Nanobody variants against a Streptomycetaceae acyl carrier protein

Target, acyl carrier protein (possibly a single domain of it): MNDITSEITGFLSAALRRQVEPDDDYFAQGLADSLFALELVTFVESRFALTVQVEDLDLDSFRTANRITEFVRSKTGATESGEAHGEGS

Starting nanobody, numbered sequentially along the chain: QWQLVESGGGLVQAGGSLRLSCTASGFTVSNNVVGWYRQTAGNEREWVAVILRNGGAKYADSVKGRFTISRDNAKNTVYLQMNSLKPEDTAVYYCITPRNPYYGEVSWGQGTPVTVSS

The predicted pose of the binder on its target:
Amino acid sequence: MNDITSEITGFLSAALRRQVEPDDDYFAQGLADSLFALELVTFVESRFALTVQVEDLDLDSFRTANRITEFVRSKTGATESGEAHGEGS
Amino acid sequence: QWQLVESGGGLVQAGGSLRLSCTASGFTVSNNVVGWYRQTAGNEREWVAVILRNGGAKYADSVKGRFTISRDNAKNTVYLQMNSLKPEDTAVYYCITPRNPYYGEVSWGQGTPVTVSS
Repeated sequence: MNDITSEITGFLSAALRRQVEPDDDYFAQGLADSLFALELVTFVESRFALTVQVEDLDLDSFRTANRITEFVRSKTGATESGEAHGEGS
Repeated sequence: QWQLVESGGGLVQAGGSLRLSCTASGFTVSNNVVGWYRQTAGNEREWVAVILRNGGAKYADSVKGRFTISRDNAKNTVYLQMNSLKPEDTAVYYCITPRNPYYGEVSWGQGTPVTVSS
């Protein structure tokens, strides 16, 4: 498990009070609700210094830790026109 | 201190309208995801609407087409325009913003009660 995925599963497991694997769909399993979705979006924005847009939610990017990892990588790899993490390396 | 104050609730007849306000202090609404939630006695809180940092909005299916979330950055306020109200919309309405995502901490207002009578 890479550092991004490990950090996301750590957040998910703590917030949901149970072990969450990288491919677990915690919404389909009934573990996560709409307040959790708000917290999850905020966690991702804050931790990875990016902005989530409504179209990002329409792609099911937040259903599993693996999908969030892919989303983060696509946004940080695609953010050359805007501010990324400080050093960028 | 992050604070949220809800207002605008009250008693309204079915088919009526109300506009709820959520005024923030200690943070800016344009820099944070803000959601409206509602709760009836004995039930879990139910998500109603969310406004993202870029201004995009999403709604629960039960309120789509009837409710509109918006914000006024100059007043640091998020609104929920509620139209075509039904008795099942009766609840205490809260605006919520996550405060510390690493620990799942959220900031809540005190809530504003809405009663929809037939």

All structures and outcomes here are computed predictions, and none has been tested by experiment.

1. Changing K to S at position 58, in CDR2 of the starting nanobody, is predicted to impair binding. The lysine lies against target L57, and the serine design has no reliable bound pose. Serine may be too short to keep that contact. The starting nanobody remains the template, meaning the best design so far, on which each change is made.

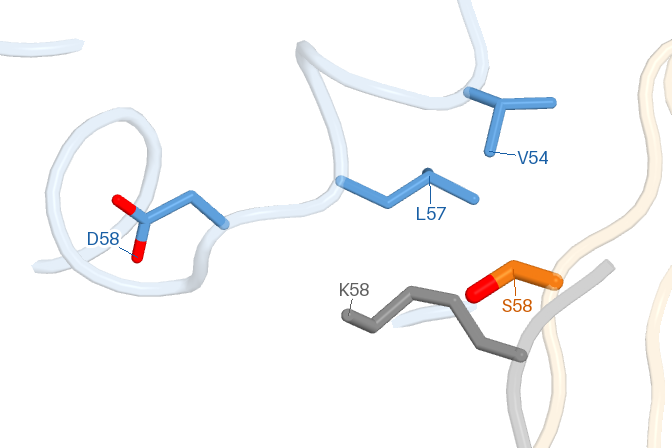
K to S at position 58, with the old side chain in gray, the new one in orange, and target V54, L57 and D58 in blue. In every panel, a dashed line is a polar contact in that particular model; some don't hold up in repeat predictions, and the text doesn't count them.

2. Flagging K to M at position 58: predicted to be looser than the template. Methionine could in principle reach target L57 as lysine does, yet this design cannot be placed on the target with confidence either. Both a short and a long neutral side chain fall behind, which suggests that the positive charge matters. K58 stays.

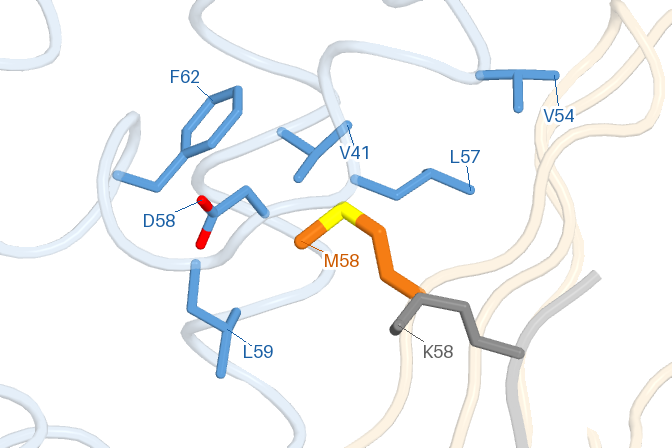
K to M at position 58, near target V54, L57, D58 and F62.

3. After P to D at position 98 and Y to D at position 102, both in CDR3, the predicted affinity is lower. In the template, P98 sits against target L38, E39 and T42, and Y102 against target F43. The new pose is uncertain. Added negative charge near target E39 is a plausible cost, but the two changes cannot be judged separately, and both are dropped.

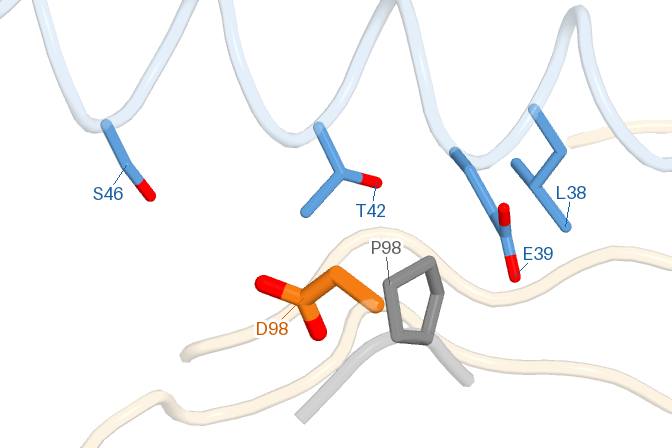
P to D at position 98, with target L38, E39, T42 and S46.

4. Combining G to R at position 35 (CDR1) with G to R at position 104 (CDR3) leaves the modelled hold on the target far looser than the template's. The glycines only graze target L38 and E39, respectively, and no dependable complex emerges with the arginines. One or both sites may lack room for a long, charged side chain. Neither change is kept.

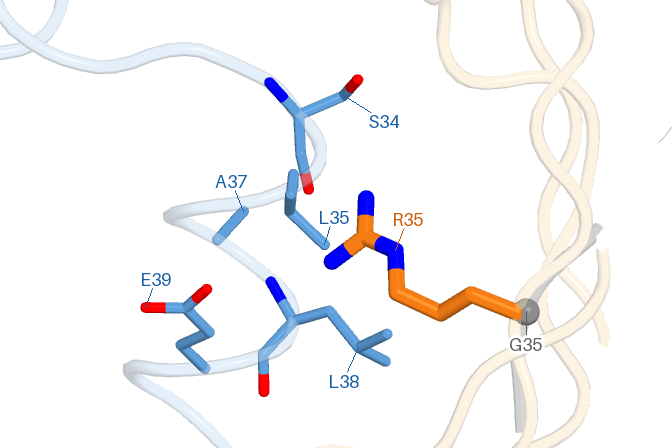
G to R at position 35, with the variant laid onto the template's pose beside target S34, L35, L38 and E39.

5. Next to the template, the design with V to M at position 33 (CDR1) and G to Y at position 104 is predicted to bind about equally well. M33 keeps the valine's contact with target L38 and extends to V41. Y104 rests on target A15 and E39, where glycine only brushes E39. Elsewhere, binder W108 meets target L35, while binder N54 leaves target Q53. The added packing brings no clear benefit, so the template stands.

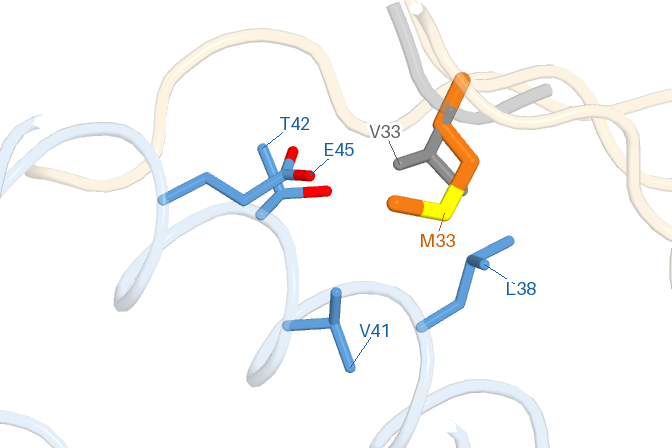
V to M at position 33, with target L38, V41, T42 and E45.

6. Changing Y to E at position 102 is expected to weaken binding. The tyrosine ring leans on target F43, whereas the glutamate design yields no trustworthy pose. A charged group may be a poorer neighbour for phenylalanine in this template, but there are no new contacts to confirm that. Y102 is retained.

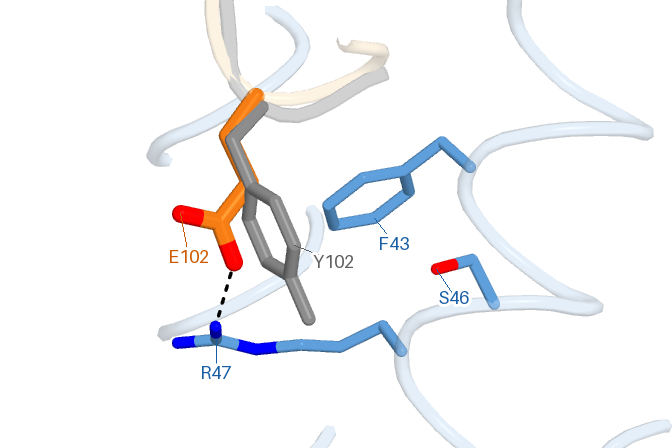
Y to E at position 102, near target F43, S46 and R47.

7. Flagging V to Q at position 33 with G to N at position 104: modelled as looser than the template. V33 makes a nonpolar contact with target L38, and G104 hardly reaches target E39. The pose with the two amides is too uncertain to read. Glutamine may suit the leucine less well than valine or methionine does, though the asparagine could equally be responsible. Both are set aside.

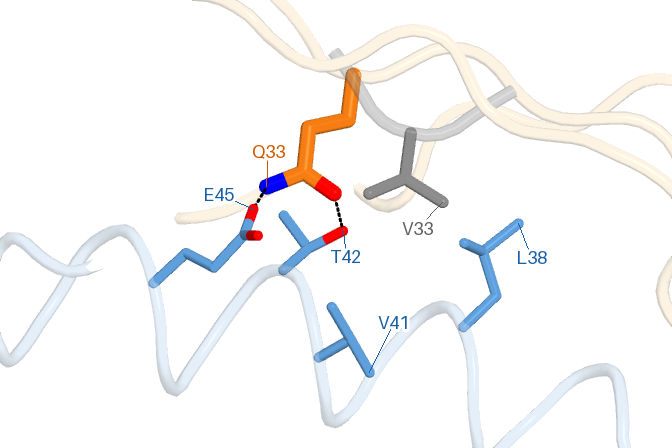
V to Q at position 33, beside target L38, V41, T42 and E45.

8. After P to V at position 98 and V to R at position 106, both in CDR3, the computed affinity is higher. V98 covers the same target residues as the proline: L38, E39 and T42. Where V106 simply touches target E39, R106 adds a salt bridge to it and reaches target L35. Binder I96 also gains target L38, and binder N54 loses target Q53. The new contacts point to position 106, but neither change is tested alone. This design becomes the template.

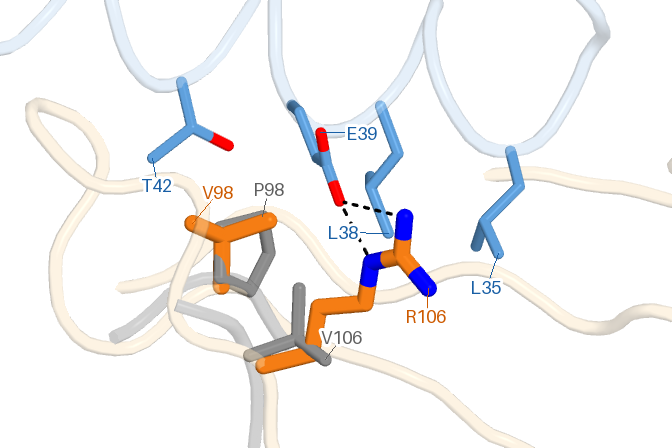
P to V at position 98 and V to R at position 106, with target L35, L38, E39 and T42.

9. Changing R to S at position 53, in CDR2, leaves the predicted hold looser than the new template's. The arginine forms a salt bridge with target E45 and hydrogen bonds to target T51 and the L50 backbone. Serine manages only a hydrogen bond to E45, and a new one between binder N54 and target Q53 does not make up the difference. Arginine's charge and reach seem to let it engage a target helix and the adjoining loop together. R53 stays.

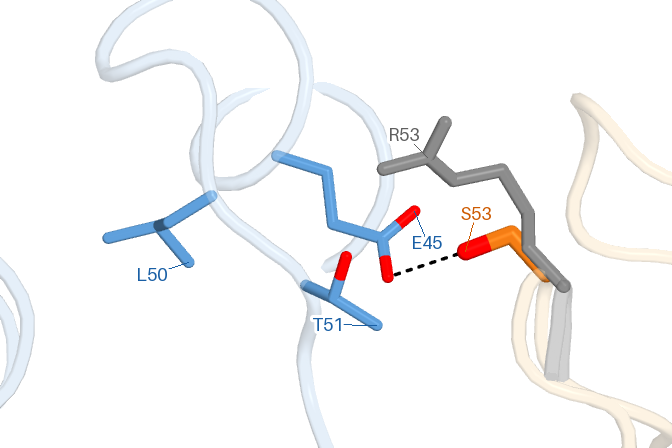
R to S at position 53, with target E45, L50 and T51.

10. Next to the template, the design with L to Y at position 52, in CDR2, is expected to bind far worse. The leucine nestles against target Q53, V54 and L57, and with tyrosine no convincing pose is found. This largely nonpolar patch probably cannot accommodate a bigger, rigid ring with a polar tip. L52 is kept.

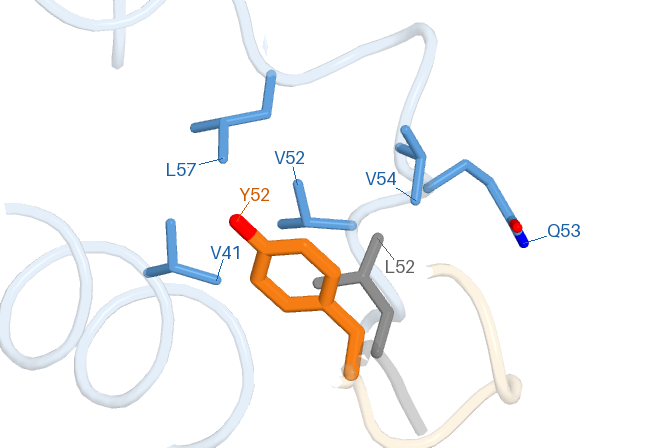
L to Y at position 52, among target V41, Q53, V54 and L57.

11. Changing N to S at position 54, in CDR2, is predicted to improve binding. In the template, the asparagine rests against target T51, while the serine instead forms a hydrogen bond with target Q53. The smaller side chain appears to put its hydroxyl at a useful distance from this target loop. S54 joins V98 and R106 in the template.

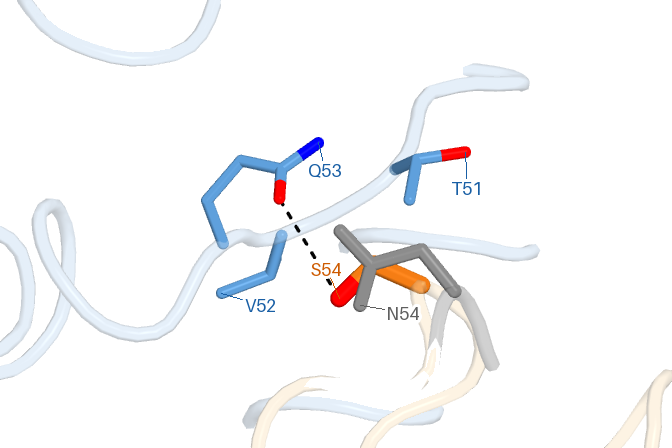
N to S at position 54, beside target T51, V52 and Q53.

12. After V to A at position 98 and Y to E at position 102, the predicted affinity is about the same. A98 keeps target E39 and T42 but gives up L38, which binder Y37 now contacts. E102 lies against target F11 and F43, as the tyrosine does. The same glutamate is unfavorable in design 6, so its effect seems to depend on the surrounding sequence, in a way the contacts do not explain. The template is unchanged.

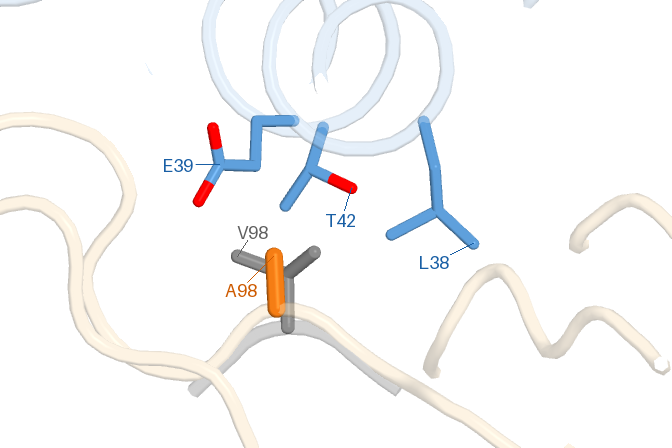
V to A at position 98, with target L38, E39 and T42.

13. Changing Y to V at position 102 leaves the modelled hold much as it is in the template. The tyrosine packs against target F11 and F43, and valine scarcely reaches either. Aromatic packing here therefore appears to contribute little to the current template. With no gain from valine, Y102 stays.

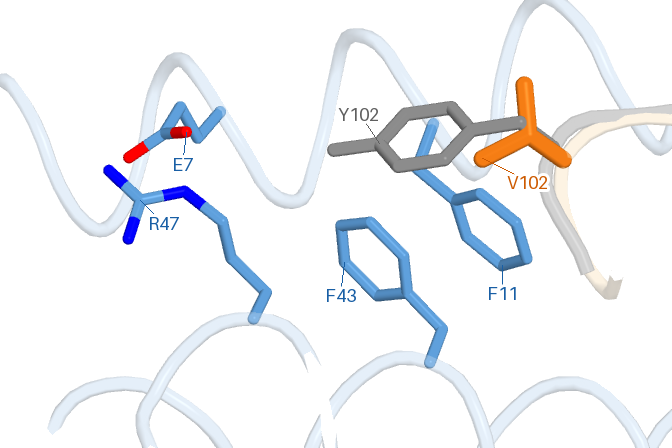
Y to V at position 102, near target E7, F11, F43 and R47.

14. Next to the template, the design with V to T at position 98 is predicted to bind about equally well. Threonine has valine's branched shape, with a hydroxyl in place of a methyl. Like alanine, it holds target E39 and T42 and loses L38, so that contact looks dispensable at this position. V98 remains.

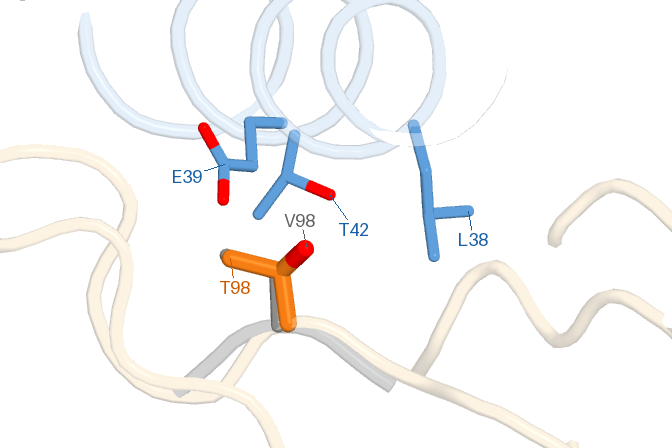
V to T at position 98, beside target L38, E39 and T42.

15. Changing Y to P at position 102 is expected to impair binding. Proline keeps target F43 but trades F11 for R47. Its neighbours shift too: binder P101 loses target F11, and binder W108 replaces I96 on target L35. Since valine is tolerated with little contact, the cost more likely comes from proline constraining the CDR3 backbone than from the missing aromatic ring. The change is dropped.

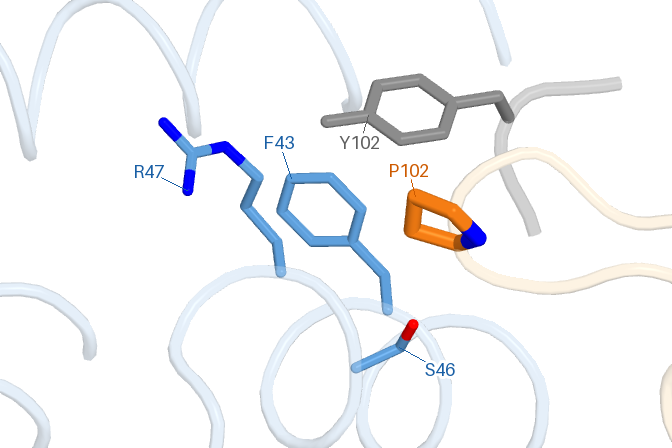
Y to P at position 102, with the old binder laid onto the new pose near target F43, S46 and R47.

16. Flagging R to Y at position 106: predicted to be tighter than the template. The arginine touches target L35 and forms a salt bridge with E39. Tyrosine packs against both, and hydrogen bonds to E39 and the L35 backbone, while binder P101 and Y102 lose target F11. A ring with a hydroxyl seems to suit this mixed nonpolar and acidic stretch of helix better than a flexible, charged chain. Y106 is carried forward.

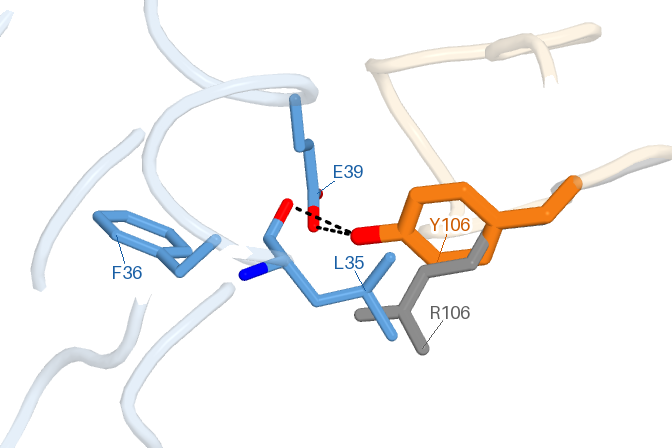
R to Y at position 106, with target L35, F36 and E39.

The best design overall is design 16, which differs from the start by N to S at position 54, P to V at position 98 and V to Y at position 106. It is predicted to bind far better than the starting nanobody, and its interface is modelled with moderate confidence.

Final sequence: QWQLVESGGGLVQAGGSLRLSCTASGFTVSNNVVGWYRQTAGNEREWVAVILRSGGAKYADSVKGRFTISRDNAKNTVYLQMNSLKPEDTAVYYCITVRNPYYGEYSWGQGTPVTVSS

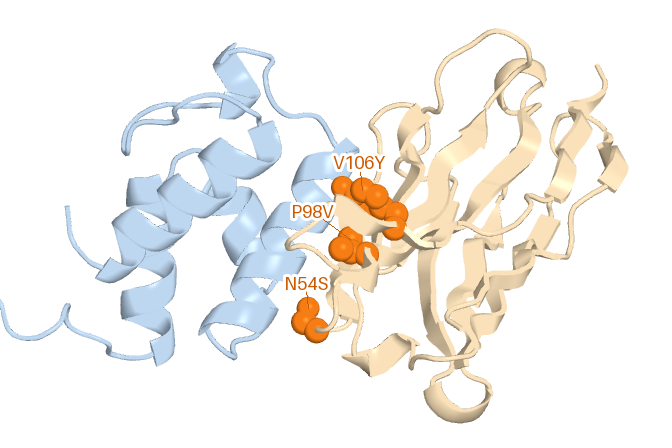
The whole final complex, with the target in pale blue, the binder in pale orange and the side chains that differ from the start as orange spheres.

The predictions favor a binder that covers the target's helical face from S34 to F43 with CDR3, and the stretch from E45 to D58 with CDR2. In CDR2, they favor leucine at 52 for the nonpolar patch, arginine at 53 for target E45, a small hydrogen-bonding serine at 54, and lysine at 58, which forms a salt bridge with target D58 in the final complex. In CDR3, position 106 does best with a side chain that both packs against target L35 and bonds to E39, tyrosine ahead of arginine. Binder V33, Y37, W47, I96 and P101 complete the interface, though none is varied alone.

In the later templates, position 98 accepts small neutral residues and position 102 need not be aromatic. The predictions disfavor tyrosine at 52, serine at 53, loss of the charge at 58 and proline at 102, and they make acids at 102 a risk. They also count against aspartates at 98 and 102, arginines at 35 and 104, and amides at 33 and 104, each tested only as a pair.